Researcher: The target is small ribosomal subunit protein uS15 from Ureaplasma urealyticum serovar 10.

Target sequence: MAVSKQQKHDLTVKFGGSASNTGKTEVQVAILSAEIDSLTTHMIENKKDKASKRGLYKKVAQRKKLLSYLQRVDIERYRALIKELNLRG

Starting binder sequence: SEITDIIYFLMELVQRAERMSPSEFKRVAKALIKEFVSEHNLKGLEELLEDFVEDILEDAEEEEEEQ

Computed backbone of the complex, before any changes:
Amino acid sequence: MAVSKQQKHDLTVKFGGSASNTGKTEVQVAILSAEIDSLTTHMIENKKDKASKRGLYKKVAQRKKLLSYLQRVDIERYRALIKELNLRG
Amino acid sequence: SEITDIIYFLMELVQRAERMSPSEFKRVAKALIKEFVSEHNLKGLEELLEDFVEDILEDAEEEEEEQ
Repeated sequence: MAVSKQQKHDLTVKFGGSASNTGKTEVQVAILSAEIDSLTTHMIENKKDKASKRGLYKKVAQRKKLLSYLQRVDIERYRALIKELNLRG
Repeated sequence: SEITDIIYFLMELVQRAERMSPSEFKRVAKALIKEFVSEHNLKGLEELLEDFVEDILEDAEEEEEEQ
């Protein structure tokens, strides 16, 4: 199931503090995390969809780039985000 | 959850790809996929995970200007 407009809005408010703060790194990572979860579920159910496989890789790579950026510029925000999204367990 | 485990495994593959040569990554990734699929009883996912490895390798080749 794809990430809805309402889900993106809720994530933007939660991680950005307002619905308009869509450019904040934490917001982008949170949205990517939801999209990755949805796409992974889709691919398990539709293993023949090659375009979805490429899309999944791109989203995983993009999230990693954003996390690496955040870790470099603000380790405390990085740690808080990892904990909130349960990315490292 | 099965989905969460798969996502973490994909992140691990991306991270390892950055730290080793393409040929070493291909061998390591194949072994990791076999272990992951067996440990989590996810037989139908080997092909999906192998396709993901190939996408990583394709992007690595595109980023490097090796002759």

Modeller: All structures here are computed rather than measured, so every effect on binding is a prediction.

Researcher: The first round is p.Asp55Ile, in the binder's third helix. What changes?

Modeller: The starting design has no reliable pose, so Asp55 has no assignable partners. The substitution is expected to enhance affinity and is carried forward. Ile55 lies against target Lys50, Lys53, Arg54 and Tyr57. Lysine and arginine have long hydrocarbon stems beneath their charges, and these, with the tyrosine ring, probably offer a good seat for a nonpolar side chain.

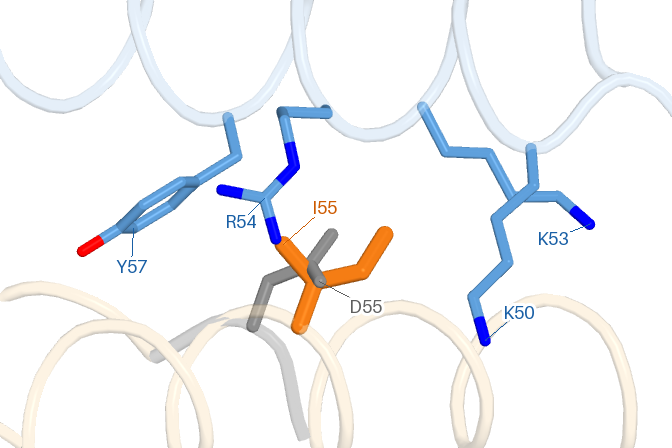
The p.Asp55Ile site with target Lys50, Lys53, Arg54 and Tyr57, showing the old side chain in gray, the new in orange and target residues in blue. In every panel, a dashed line is a polar contact in that particular model; the text goes by what most predictions agree on, which may be fewer bonds.

Researcher: In the binder's first helix, Ile7 touches target Ile36, Asp37 and Thr40. What about p.Ile7Leu?

Modeller: Computed binding holds level, so Ile7 stays. Leucine keeps Ile36 and Thr40 but misses Asp37, while binder Ile3 reaches target Ile44. Either isomer seems to fit.

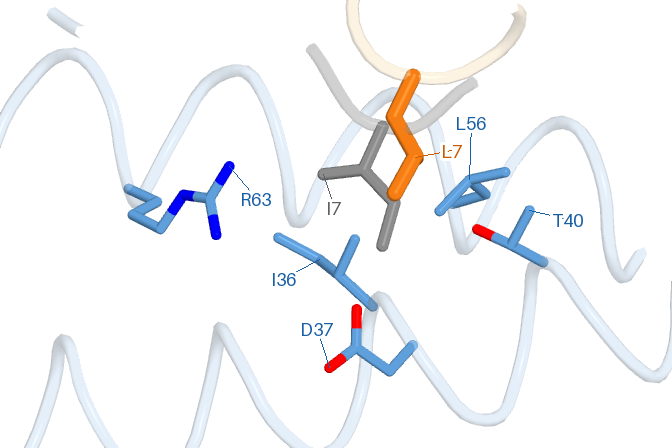
The p.Ile7Leu site with target Ile36, Asp37 and Thr40.

Researcher: Next, p.Ile6Ala together with p.Leu48Phe?

Modeller: Ile6 rests on target Thr40, and Leu48, in the third helix, on target Met43 and Lys53. The pair underperforms the best design so far in silico and is dropped. No dependable pose remains, and this round alone cannot separate lost bulk at position 6 from added bulk at 48.

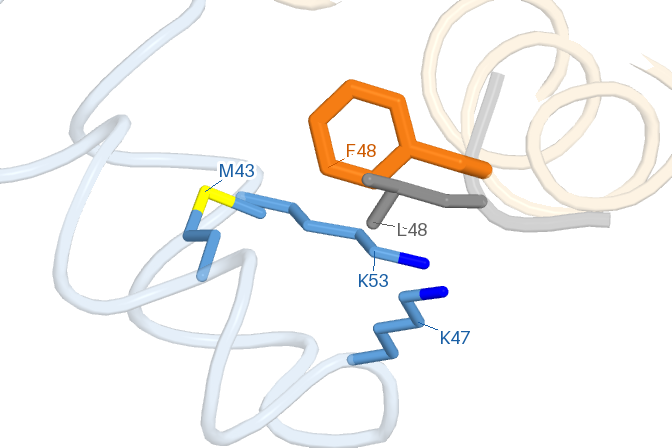
The p.Leu48Phe site with target Met43, Lys47 and Lys53.

Researcher: Third-helix Ile56 leans on target Tyr57. How does p.Ile56Thr fare?

Modeller: Affinity is expected to be about the same, and Ile56 is retained. Threonine, also branched, still meets Tyr57. Binder Ile7 loses target Asp37 and Thr40, and binder Phe52 loses Tyr57, at no evident cost.

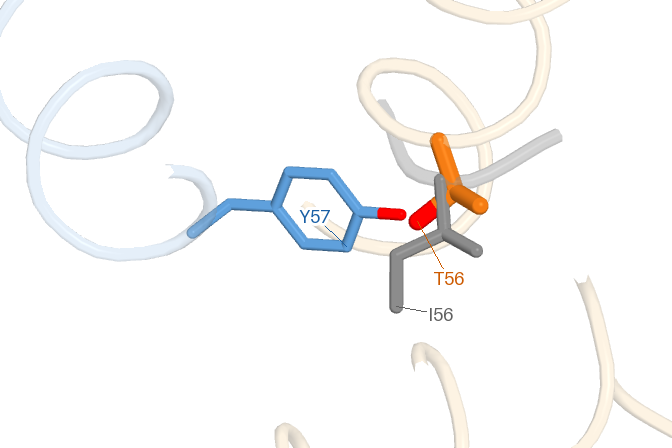
The p.Ile56Thr site with target Tyr57.

Researcher: And p.Leu48Phe alone, where leucine touches target Met43 and Lys53?

Modeller: It ties with the best design so far in silico and is not adopted. The ring keeps both partners. The earlier pair's loss therefore probably involves shortening Ile6, although alanine there is not tested alone.

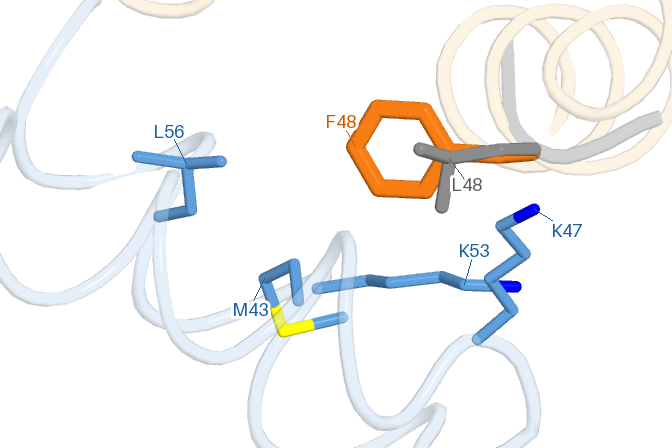
The p.Leu48Phe site with target Met43, Lys47, Lys53 and Leu56.

Researcher: What does p.Asp51Phe do in the third helix?

Modeller: Asp51 lies against target Lys53 and forms a salt bridge with it. The substitution is predicted to destabilize the complex severely, so it is discarded. The binder has no trustworthy pose. A wholly nonpolar ring may be a poor exchange for a polar group beside that lysine.

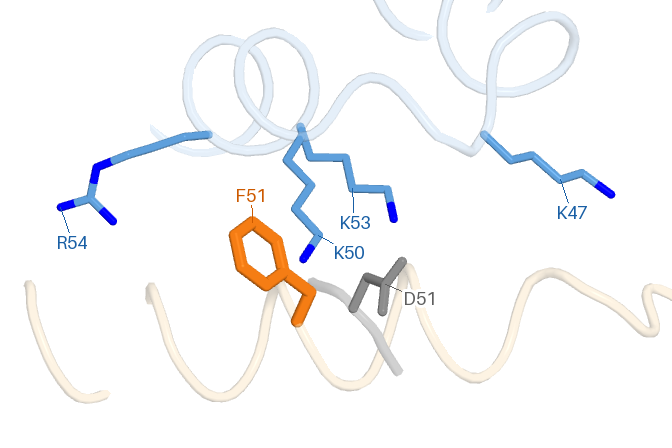
The p.Asp51Phe site with target Lys47, Lys50, Lys53 and Arg54.

Researcher: Back at Leu48, against target Met43 and Lys53, what about p.Leu48Ile?

Modeller: Computed binding hardly moves, and leucine stays. Isoleucine keeps both contacts and adds Lys47 in a target loop. The exact nonpolar shape seems to matter little here.

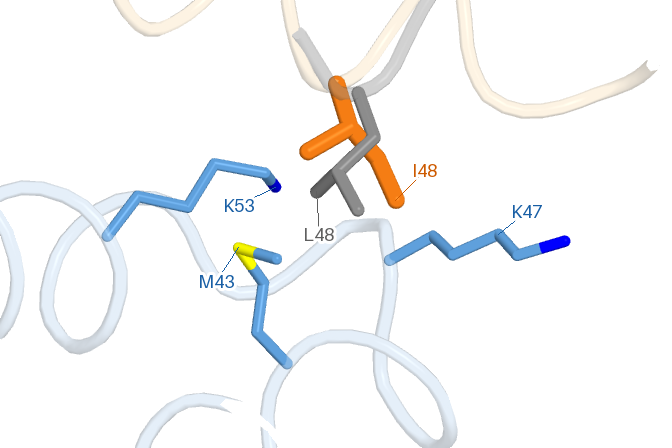
The p.Leu48Ile site with target Met43, Lys47 and Lys53.

Researcher: First-helix Leu10 sits against target Leu56 and Val60. Does p.Leu10Met matter?

Modeller: No real change in affinity is expected, so Leu10 remains. Methionine keeps Leu56 and trades Val60 for target Thr40. Binder Tyr8 also gains contact with target Leu87 and a hydrogen bond to the backbone of target Arg88. A flexible nonpolar chain apparently serves as well as leucine.

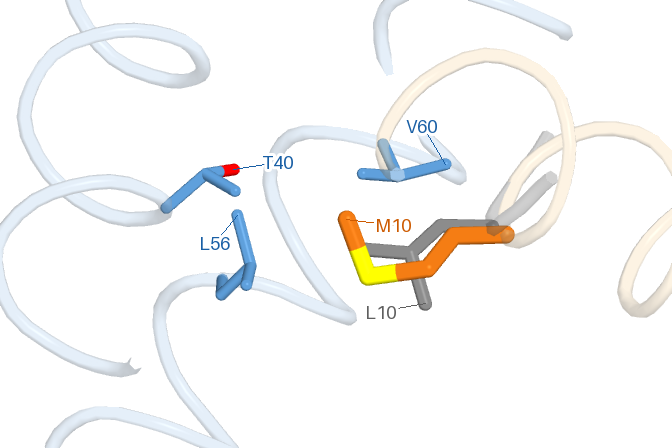
The p.Leu10Met site with target Thr40, Leu56 and Val60.

Researcher: What about combining p.Glu18Ala and p.Phe52Asn?

Modeller: Glu18, in the first helix, makes a salt bridge with target Lys64. Phe52, in the third, nestles among target Met43, Lys53, Leu56 and Tyr57. Computed binding goes down sharply, and neither substitution is kept. The model cannot place the binder with confidence. Losing the charge pair, the aromatic packing or both could be responsible.

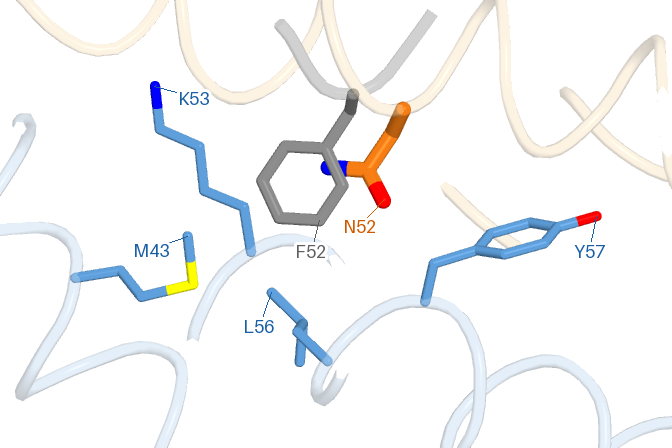
The p.Phe52Asn site with target Met43, Lys53, Leu56 and Tyr57.

Researcher: Leu48 still touches target Met43 and Lys53. What happens with p.Leu48Ser?

Modeller: This outperforms in silico by a wide margin and becomes the best design so far. Serine touches only Met43, so the contacts do not explain the gain. Since leucine, isoleucine and phenylalanine perform alike, a small polar residue may let the helix settle more comfortably.

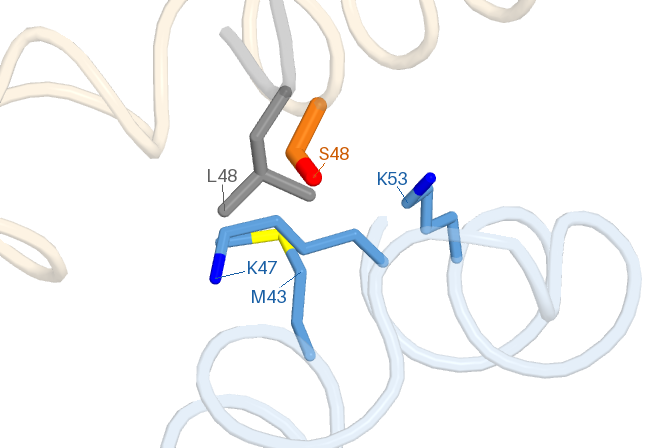
The p.Leu48Ser site with target Met43, Lys47 and Lys53.

Researcher: Ile55 contacts target Lys50, Lys53, Arg54 and Tyr57. How does p.Ile55Val compare?

Modeller: The complex is predicted to be about equally stable, and Ile55 stays. Valine reaches the same partners, suggesting that a smaller branched side chain suffices. The backbone of binder Gly44 gains a hydrogen bond to target Lys47, and binder Glu58 a salt bridge to target Lys50, without net benefit.

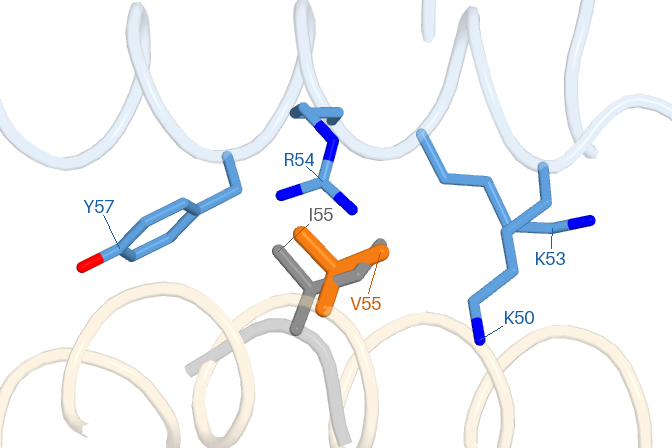
The p.Ile55Val site with target Lys50, Lys53, Arg54 and Tyr57.

Researcher: In the third helix, Leu45 rests on target Ile44. What of p.Leu45Ala?

Modeller: It is expected to reduce affinity greatly and is set aside. Alanine makes no lasting contact with the target, probably because a methyl group is too short to reach Ile44.

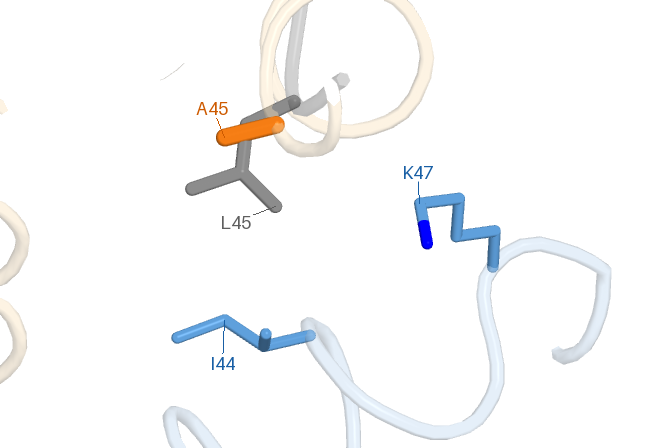
The p.Leu45Ala site with target Ile44 and Lys47.

Researcher: Leu10 now touches just target Leu56. What does p.Leu10Tyr give?

Modeller: Computed binding goes down steeply, so leucine stays. Tyrosine touches target Thr40, Met43 and Leu56, while binder Val14 shifts from target Ala61 to Lys64. Broader contact need not mean better fit: a rigid ring with a hydroxyl may crowd a space that accepts flexible methionine.

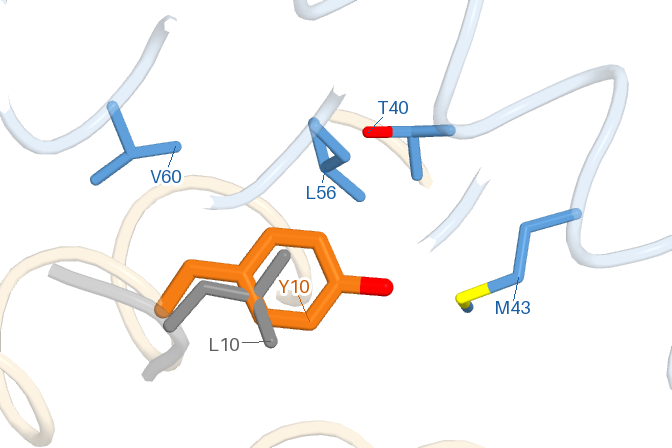
The p.Leu10Tyr site with target Thr40, Met43, Leu56 and Val60.

Researcher: And p.Glu18Pro, at the salt bridge to target Lys64?

Modeller: That is predicted to destabilize the complex and is not kept. Proline has no steady partner, although binder Leu45 gains contact with target Lys47 and binder Ser48 hydrogen-bonds to that lysine's backbone. Proline both removes the charge and tends to disrupt helices, so either could explain the loss.

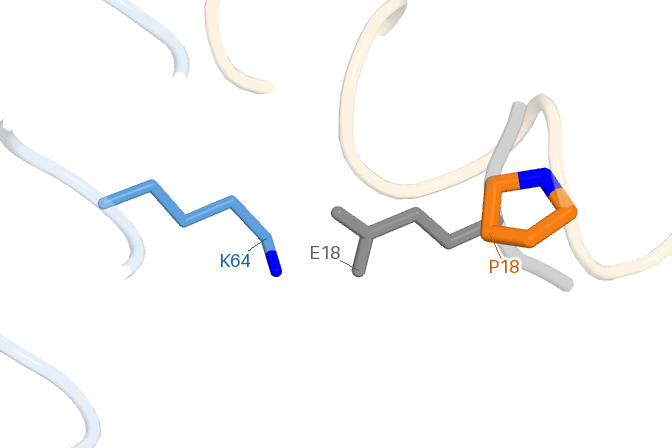
The p.Glu18Pro site with target Lys64.

Researcher: The next round pairs p.Met11Asp with p.Leu49Phe. What happens?

Modeller: Met11, in the first helix, only grazes target Val60, and Leu49, in the third, has no consistent target contact. Computed binding goes up, and both join the best design so far. Asp11 forms a salt bridge with target Arg63, while Phe49 brushes target Met43. Binder Tyr8 gains a hydrogen bond to the backbone of target Asn86, and binder Leu45 reaches target Lys47. The charge pair is a plausible contributor, but neither substitution is tested alone.

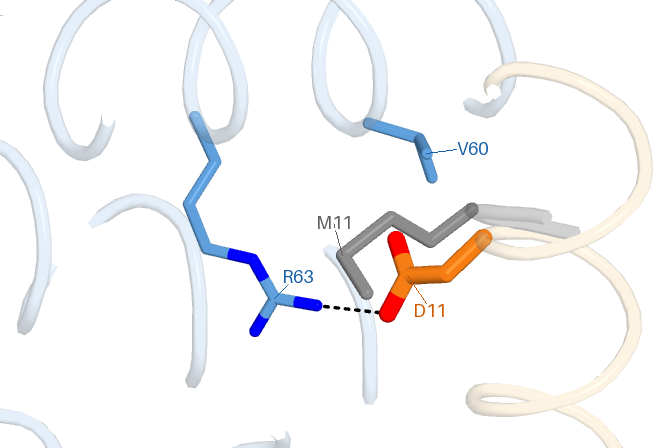
The p.Met11Asp site with target Val60 and Arg63.

Researcher: With Leu45 now against target Ile44 and Lys47, how does p.Leu45Ser fare?

Modeller: It underperforms badly in silico, and Leu45 remains. Like alanine, serine makes no persistent target contact, suggesting that this position needs a longer nonpolar side chain.

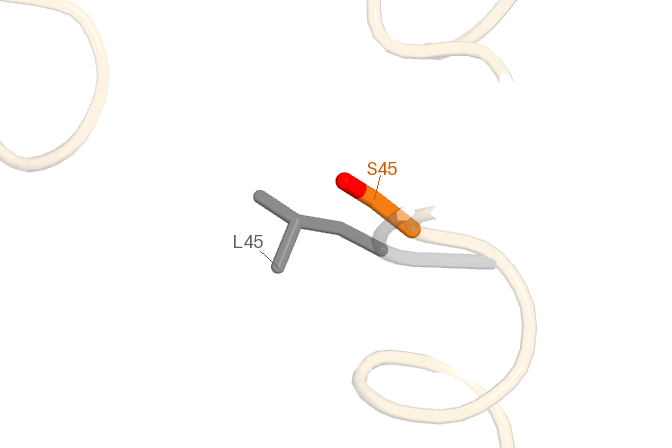
The p.Leu45Ser site, with the old binder laid onto the new pose and no target residue near enough to draw.

Researcher: Third-helix Glu54 forms a salt bridge with target Lys50. What about p.Glu54Pro?

Modeller: The substitution is expected to reduce affinity and is dropped. Proline holds no target contact, and binder Ile55 also loses Lys50. New contacts from binder Ile3 to target Thr40, and from binder Phe49 and Phe52 to target Met43, do not compensate. Lost charge and a distorted helix are both plausible causes.

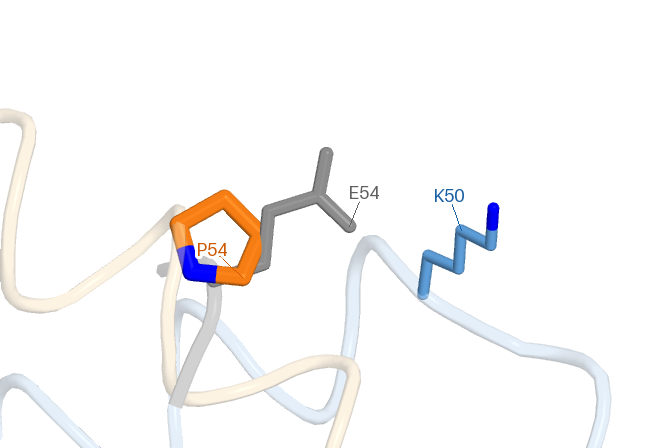
The p.Glu54Pro site with target Lys50.

Researcher: Returning to Ile7, on target Ile36, Asp37 and Thr40, what does p.Ile7Phe do?

Modeller: A large drop in affinity is expected, so isoleucine stays. The ring touches target Ile36 and Arg63, while binder Asp11 loses its salt bridge to Arg63 and binder Tyr8 its hydrogen bond to target Asn86. Binder Ile3 and Phe49 gain contact with target Thr40 and Met43, respectively. Given that leucine is tolerated, the bulkier ring probably displaces neighbouring interactions.

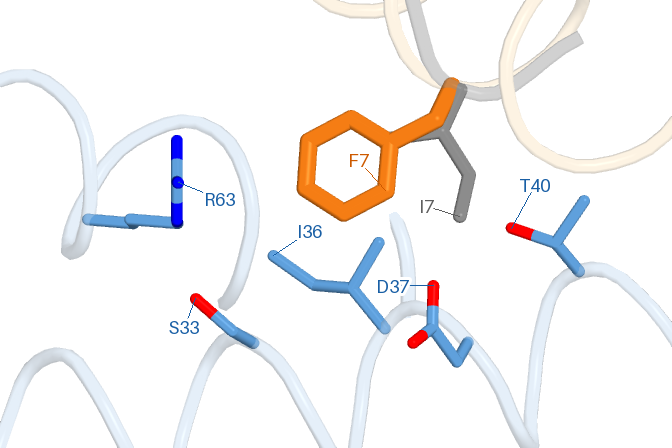
The p.Ile7Phe site with target Ile36, Asp37, Thr40 and Arg63.

Researcher: Asp51 lies against target Lys50 and Lys53, with a salt bridge to the latter. How about p.Asp51Tyr?

Modeller: Computed binding is essentially unchanged, and Asp51 is retained. Tyrosine touches both lysines and hydrogen-bonds to target Arg54. Binder Glu54 and Ile55 lose Lys50, while binder Ile3 gains target Thr40. So the salt bridge at position 51 appears replaceable. The hydroxyl may explain why tyrosine fares better than phenylalanine, though the two are tested in different backgrounds.

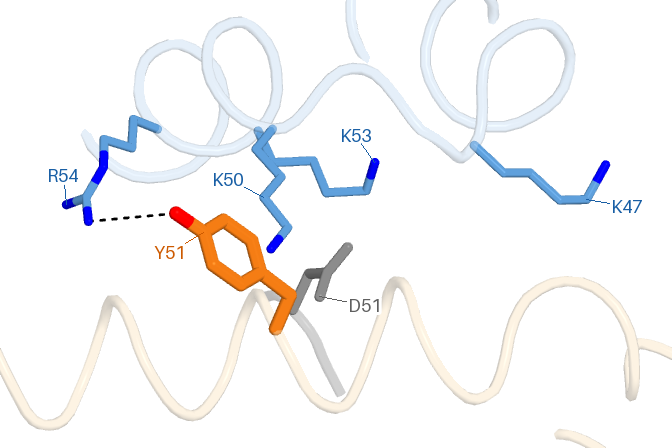
The p.Asp51Tyr site with target Lys50, Lys53 and Arg54.

Researcher: Which design is best overall?

Modeller: The one carrying p.Asp55Ile, p.Leu48Ser, p.Met11Asp and p.Leu49Phe. It far outperforms the start in silico, and its predicted interface is confident.

Final binder sequence: SEITDIIYFLDELVQRAERMSPSEFKRVAKALIKEFVSEHNLKGLEESFEDFVEIILEDAEEEEEEQ

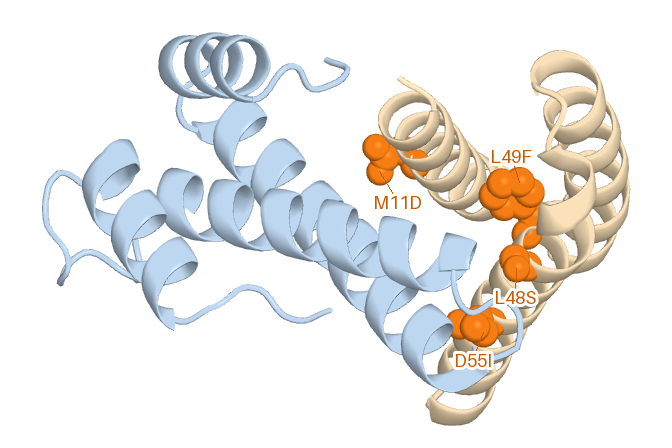
The whole final complex, with the target in pale blue, the binder in pale orange and side chains that differ from the start as orange spheres.

Researcher: What does this target want from a binder?

Modeller: The predictions favor two helices with well-fitted nonpolar side chains bordered by acidic ones. On the binder's first helix, Ile6 and Ile7 cover the target surface around Ile36, Thr40 and Ile44, and Leu10 meets target Leu56. Positions 7 and 10 suit medium-sized, non-aromatic side chains. On the third helix, position 45 favors leucine's reach toward target Ile44, position 48 a small serine, and position 55 isoleucine or valine against target Lys50, Lys53, Arg54 and Tyr57. Binder Phe52 lies on target Leu56 and Tyr57, though its contribution is not isolated.

Around these, binder Asp11, Asp51, Glu54 and Glu58 pair with target Arg63, Lys53, Lys50 and Arg54, respectively, and binder Glu18 rests against target Lys64. Position 51 also accepts tyrosine. The predictions argue against phenylalanine at 7 or 51, tyrosine at 10, short side chains at 45, aspartate at 55, and proline in place of the helical glutamates at 18 and 54.